Mutating a nanobody against an archaeal ubiquitin-like protein

The chemical problem at this site is that greasy and charged groups sit side by side. A helix presents leucine, alanine and valine among charged residues, with aromatic rings on the adjoining strands and basic side chains in a nearby loop. The target is a ubiquitin-like domain-containing protein from Archaea, possibly just one domain of it.

Target sequence: MANQVTVNLKTTKGDWETTFQKSTRVKDVILALKVRFRLPKDSKFTLYNQTLPEIDFEPDRALVNYNVKDGDILVLKEVI

Starting nanobody (VHH): EVQLVESGGGLVQAGGSLRLSCVASGIDINDEIMAWYRQPPGNERDWVATILYSIEYYADSVKGRFTVSRDNAKNTLYLQMNSLEPEDTATYYCWDYNDDIWGQGTLVTVSS

This is the structural model for those sequences.
Amino acid sequence: MANQVTVNLKTTKGDWETTFQKSTRVKDVILALKVRFRLPKDSKFTLYNQTLPEIDFEPDRALVNYNVKDGDILVLKEVI
Amino acid sequence: EVQLVESGGGLVQAGGSLRLSCVASGIDINDEIMAWYRQPPGNERDWVATILYSIEYYADSVKGRFTVSRDNAKNTLYLQMNSLEPEDTATYYCWDYNDDIWGQGTLVTVSS
């Protein structure tokens, strides 16, 4: 049973291909990016899937709630 | 006052192993977000590994060779480094995300 998803994360500081549990919450994906790229702690970010850029992921929802699949490109966006 | 003190660095032959320690004081590292970085000579600090709650993330260059862990009773973060290569030569730093605090670093030199 595949509980994991491998994604390509894109940020202004770099890209990162990594694997998360499908149940990982969006806020925890963003935290992993903040640590990986040392992004500003006080900045707010959201994620969206490159194939559906009009839908911003809600921080308390899980990746599975957005039907994220292996190889998907998730883009980190700063919220102004 | 929050402090992080790294130790365990040294000179090791390629293929060897080292275990780095990062002893924290002034904070409880239980469930903290912590990371290891390294700075090769003449280069920028590079991310090595993150421990986020119970989940570990690794840079591709160290995956399968390095393991991050913590011992909450000793308030200590570890980096077990196996199958060391000359490219792993660097000063290794632990970092606490919440307080934005670095240790002083510990030098690892891997010779061929």

Every structure and binding outcome here is computed, and nothing is measured. Numbering runs sequentially along each chain, not by an antibody scheme. Mutations are always in the binder, and "the template" means the best design so far.

Trial 1 is L52P, in CDR2, where the leucine rests on L31 and A32 of the target helix. In the prediction, this seems to hurt binding badly. Proline makes no lasting contact, probably because it lacks the reach, and it may also distort the loop.

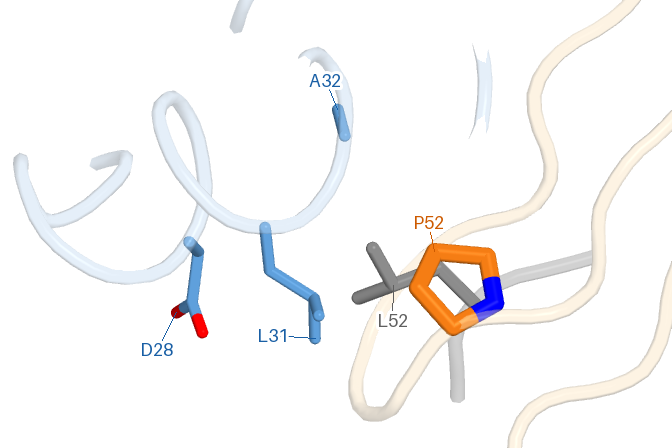
L52P is shown near target D28, L31 and A32, with the old side chain gray, the new one orange and target residues blue. These views use one predicted model apiece and draw its polar contacts as dashes; a bond that most other predictions lack is treated as absent in the text.

Trial 2, L52I/Y57I, changes that leucine and a CDR2 tyrosine lying against target W16, F20 and A32. The pair appears detrimental to predicted binding. I52 keeps both partners, but I57 loses F20. Binder I55 gains target D28, while binder Y97 loses target L31. The missing ring is a plausible cause, though it is not isolated.

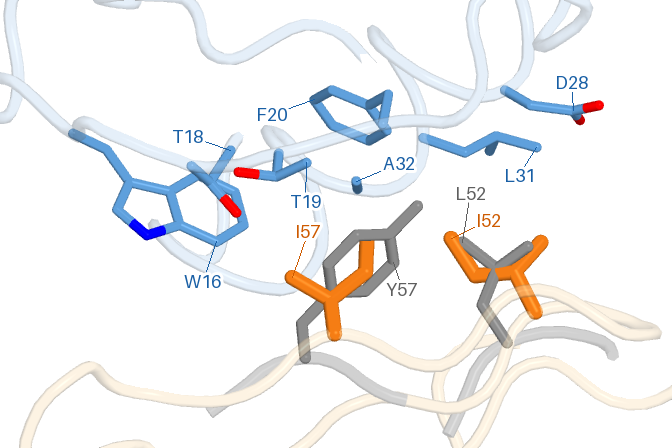
Y57I and L52I are shown with target W16, T18, T19, F20, D28, L31 and A32.

Trial 3, L52Y/N98D, replaces the leucine on the helix and a CDR3 asparagine whose backbone hydrogen-bonds to target K41. As a variant of the template, it is a weaker predicted binder. The backbone bond survives, but Y52 touches only target L31. Either losing A32 or adding a charge could be responsible.

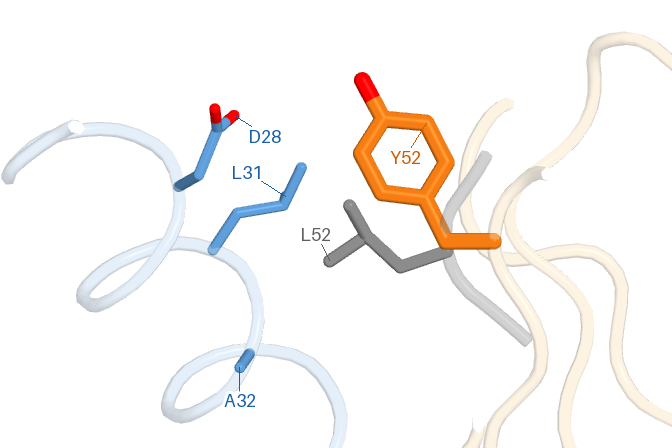
L52Y is shown with target D28, L31 and A32.

Trial 4 removes the hydroxyls from binder Y57, on target W16, F20 and A32, and from CDR3's Y97, on target L31, K34, V35 and K41. Consider this Y57F/Y97F pair, which tends to improve modelled binding and becomes the template. Both rings keep all their partners. Perhaps one or both spots favor a ring with no polar tip to desolvate.

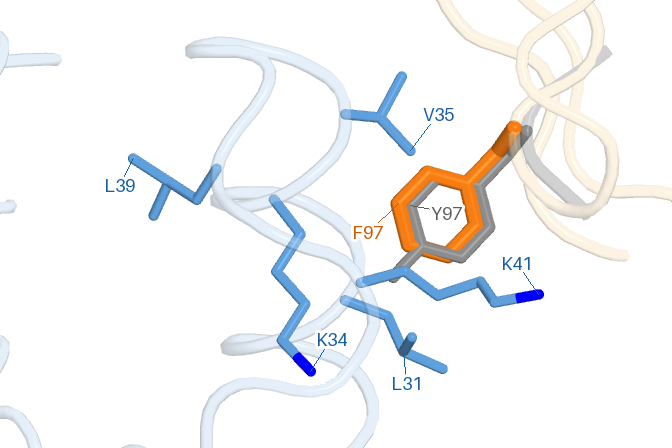
Y97F is shown with target L31, K34, V35, L39 and K41.

Trial 5, N30G/F57H, alters a noncontacting CDR1 residue and the phenylalanine spanning the target's strands and helix. This seems to hurt predicted binding severely. G30 still touches nothing. H57 keeps target W16 and F20, adds T18 and hydrogen-bonds to the T19 backbone, but loses A32. A polar bond may be poor compensation for nonpolar packing here.

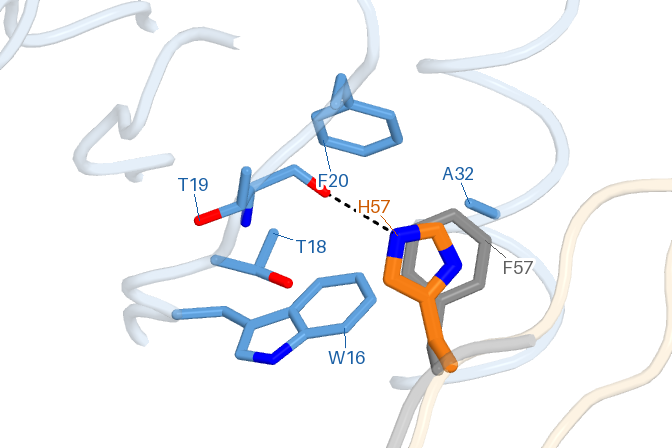
F57H is shown with target W16, T18, T19, F20 and A32.

Trial 6 is Y53G, removing a CDR2 ring that only grazes target D28 and L31. It appears detrimental to computed binding. Glycine has no stable contact. So little contact is lost that added loop flexibility may be the better explanation.

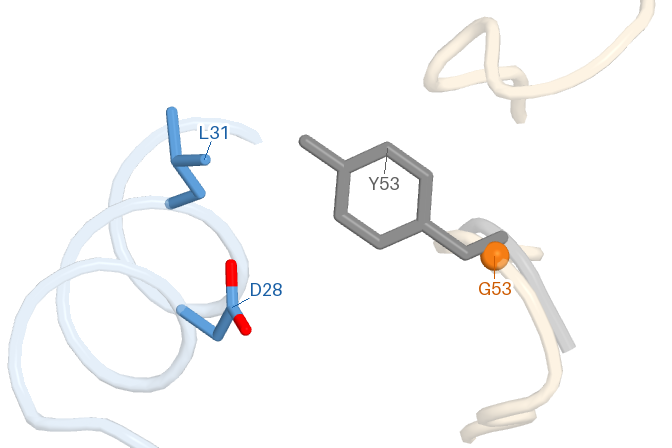
Y53G is shown with target D28 and L31.

Trial 7, T50E/F97M, changes a CDR2 threonine on target V35 and the ring covering target L31, K34, V35 and K41. This variant is predicted to bind much more weakly than the template. E50 touches target A32 and V35 and bonds to the R36 backbone, and binder I33 gains V35, but M97 loses L31 and K41. Burying a carboxylate and giving up the ring could both be costly.

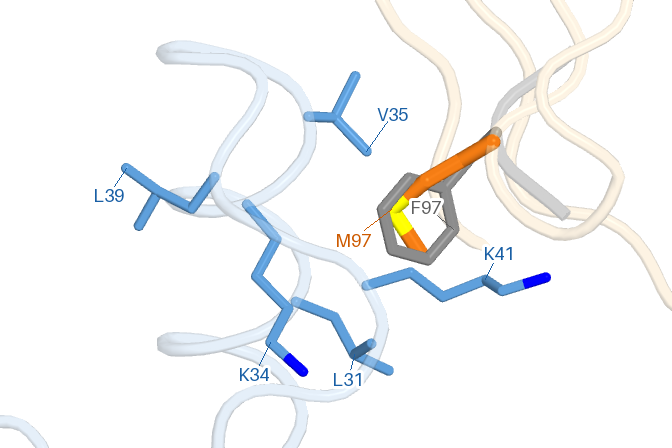
F97M is shown with target L31, K34, V35, L39 and K41.

Trial 8 puts lysine in place of the leucine on target L31 and A32, and restores the hydroxyl on the ring facing target W16, F20 and A32. Consider this L52K/F57Y pair, which tends to worsen modelled binding greatly. No reliable pose emerges, so contacts cannot be read. Since the starting design accommodates Y57, a charge on the nonpolar helix face is the likelier problem.

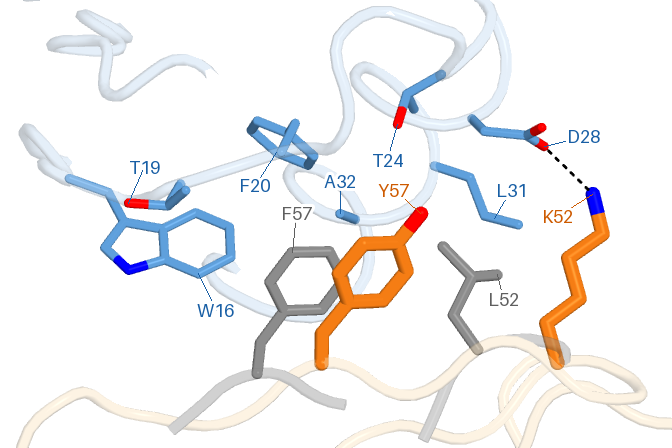
F57Y and L52K are shown with target W16, T19, F20, T24, D28, L31 and A32.

Trial 9, I33L/F57M, changes a CDR1 residue on target L31 and the ring on target W16, F20 and A32. It seems to hurt predicted binding a great deal. L33 adds target V35, and M57 trades A32 for T18. Binder L52, W95 and F97 lose target A32, R38 and V35 respectively, suggesting a poorer fit across the interface.

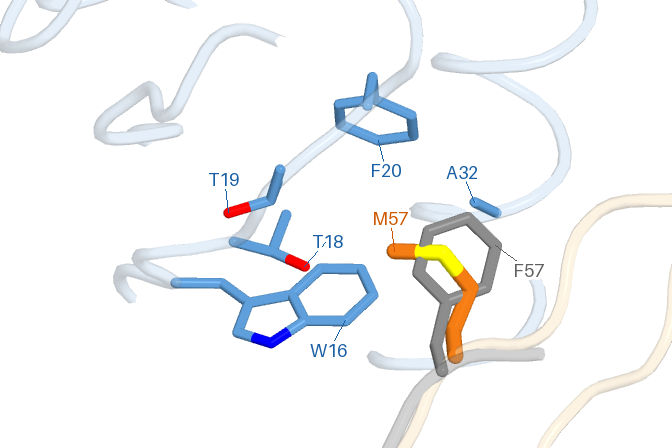
F57M is shown with target W16, T18, T19, F20 and A32.

Trial 10, F57V, changes that same ring alone. It appears detrimental to binding in the model. Valine keeps target W16 and F20 but misses A32, so it is probably too short to bridge strands and helix, even though binder Y53 now settles against target D28.

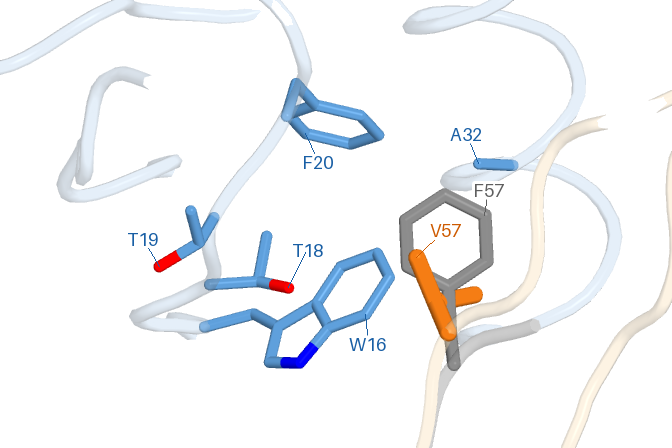
F57V is shown with target W16, T18, T19, F20 and A32.

Trial 11, D28T/F57H, changes the binder's own D28, a noncontacting CDR1 residue, and the bridging ring. As a variant of the template, it is a far weaker predicted binder. T28 makes no contact, and H57 again bonds to the target T19 backbone while losing A32. The similar result with a different companion mutation points toward histidine as the cause.

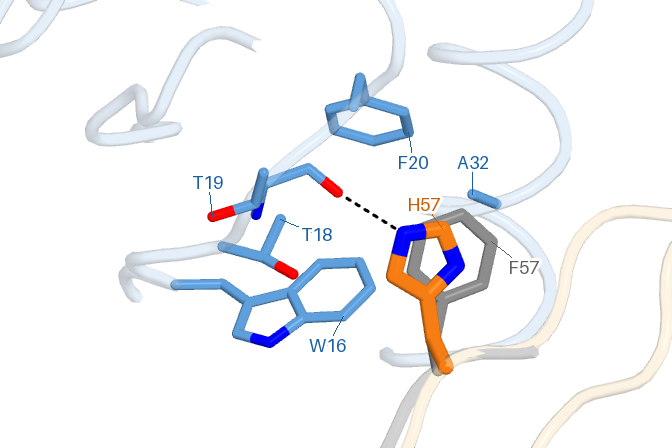
F57H is shown beside target W16, T18, T19, F20 and A32.

Trial 12 replaces the tyrosine grazing target D28 and L31 and the asparagine bonded to target K41. Consider this Y53L/N98R pair, which tends to worsen computed binding sharply. L53 makes no lasting contact, while R98 keeps the backbone bond. Arginine may repel K41, and losing the tyrosine may add to the cost.

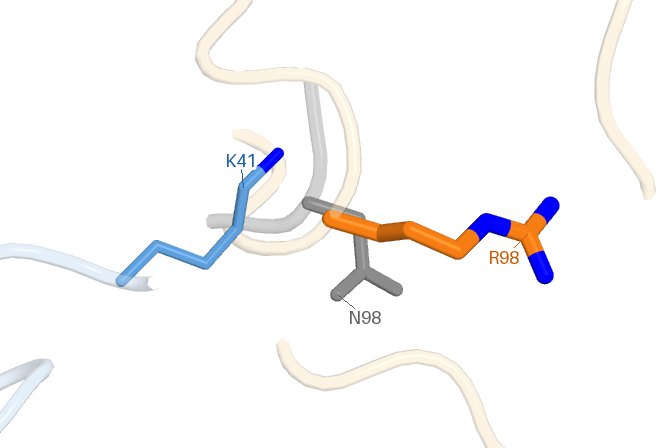
N98R is shown with target K41.

Trial 13, F57W/F97W, enlarges the ring on target W16, F20 and A32 and the one on target L31, K34, V35 and K41. This seems to hurt modelled binding badly. Both tryptophans keep those partners, while binder I33 gains target V35 and binder L52 loses target A32. The contacts hardly explain so large a drop, though crowding might.

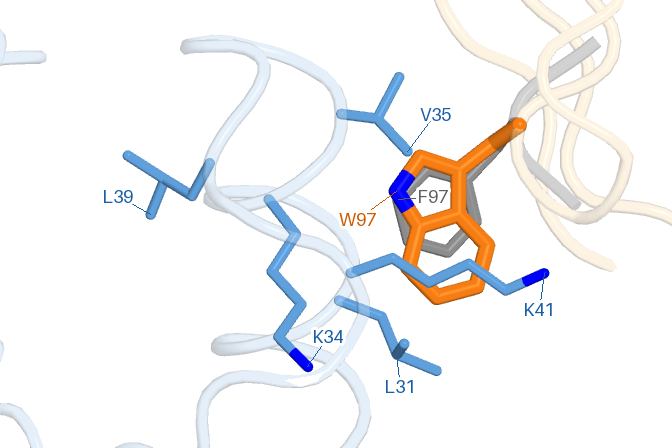
F97W is shown with target L31, K34, V35, L39 and K41.

Trial 14, I29L/E56L, changes residues in CDR1 and CDR2 that have no stable target contact. The pair appears beneficial to predicted binding and is carried into the template. Neither leucine touches the target, so their contacts don't explain the gain. An effect on loop shape is possible.

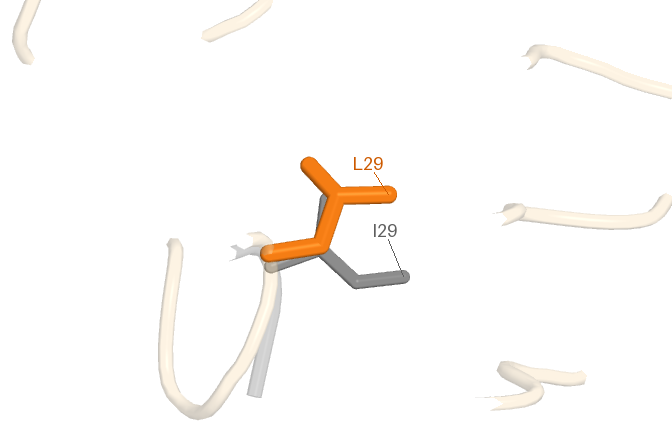
I29L is shown with no target residue close enough to draw.

Trial 15, L52Y/N98Q, replaces the leucine, now against target D28, L31 and A32, and the asparagine bonded to target K41. This variant is predicted to bind about as well as the template, which stays unchanged. Q98 keeps the backbone bond and Y52 touches only L31. Binder I55 and F57 gain target D28, and binder D60 bonds to target T18, while F57 loses target W16 and F97 loses target L31. Gains and losses may cancel in a shifted pose.

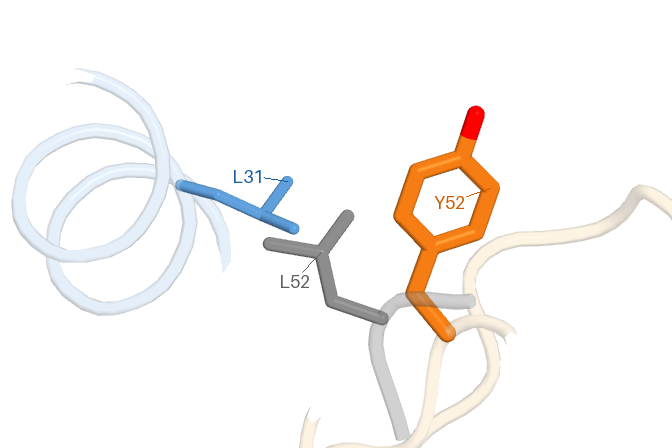
L52Y is shown with target L31, with the old binder laid onto the new pose.

Trial 16 changes the CDR3 tryptophan lying against target V35 and R38. Consider W95E, which tends to worsen predicted binding greatly. Glutamate forms a salt bridge with R38 but gives up V35, and binder F97 loses target L31. The charge pair apparently cannot replace a broad aromatic surface.

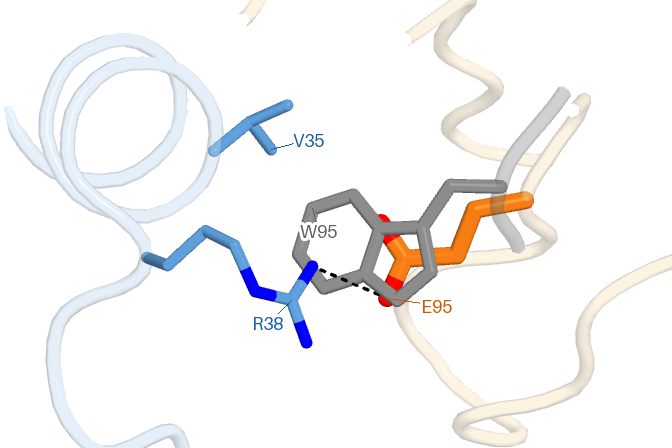
W95E is shown with target V35 and R38.

Trial 17 is I55M, at a CDR2 position with no lasting contact in the template. It seems to help modelled binding and is kept. Methionine reaches T24 in a target loop, while binder L52 lets go of target D28. The longer, flexible side chain probably extends the edge of the interface.

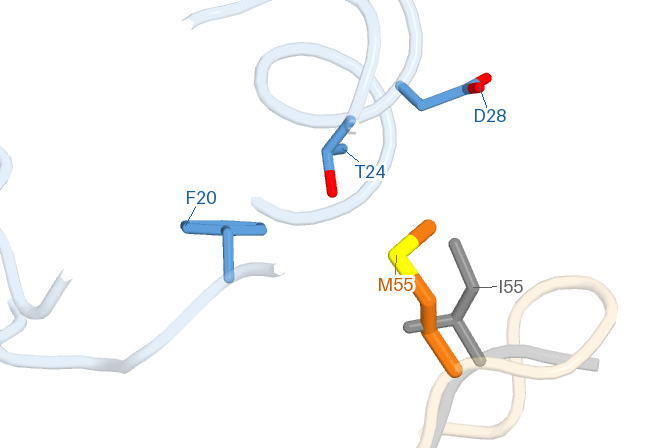
I55M is shown with target F20, T24 and D28.

The best design overall carries I29L/I55M/E56L/Y57F/Y97F. It is predicted to bind far better than the start, with a confidently modelled interface.

Final sequence: EVQLVESGGGLVQAGGSLRLSCVASGIDLNDEIMAWYRQPPGNERDWVATILYSMLFYADSVKGRFTVSRDNAKNTLYLQMNSLEPEDTATYYCWDFNDDIWGQGTLVTVSS

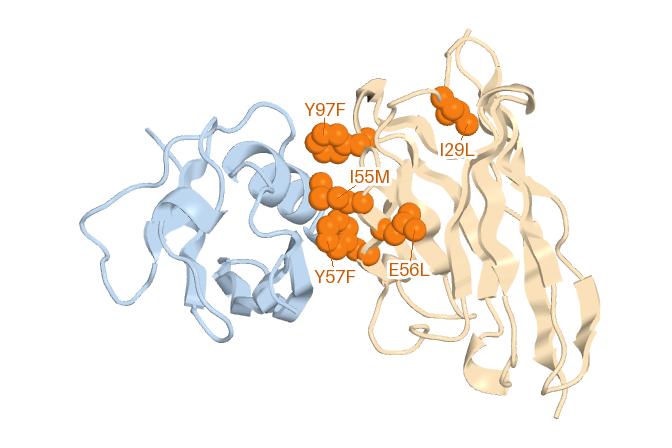
The final complex is shown with the target pale blue, the binder pale orange and side chains that differ from the start as orange spheres.

The predictions favor a binder that covers the target helix with well-fitted nonpolar side chains. That means phenylalanine at 57 to bridge target W16, F20 and A32, phenylalanine at 97 over L31, K34, V35 and K41, and tryptophan at 95 on V35 and R38. Binder I33, T50 and L52 complete the helix coverage, M55 reaches target T24, and Y53 is worth keeping. Framework Y37, W47 and W102 also make contacts but are untested, and L29 and L56 are supported only as a pair. Position 98 holds target K41 through its backbone, and a neutral amide looks safest there.

The predictions disfavor proline at 52, valine at 57 and glutamate at 95. With less certainty, because they come in pairs, they also disfavor charges at 50, 52 and 98, histidine at 57, and methionine or tryptophan in place of either phenylalanine. In these models, a new hydrogen bond or salt bridge never yields an improvement when it comes with lost nonpolar packing.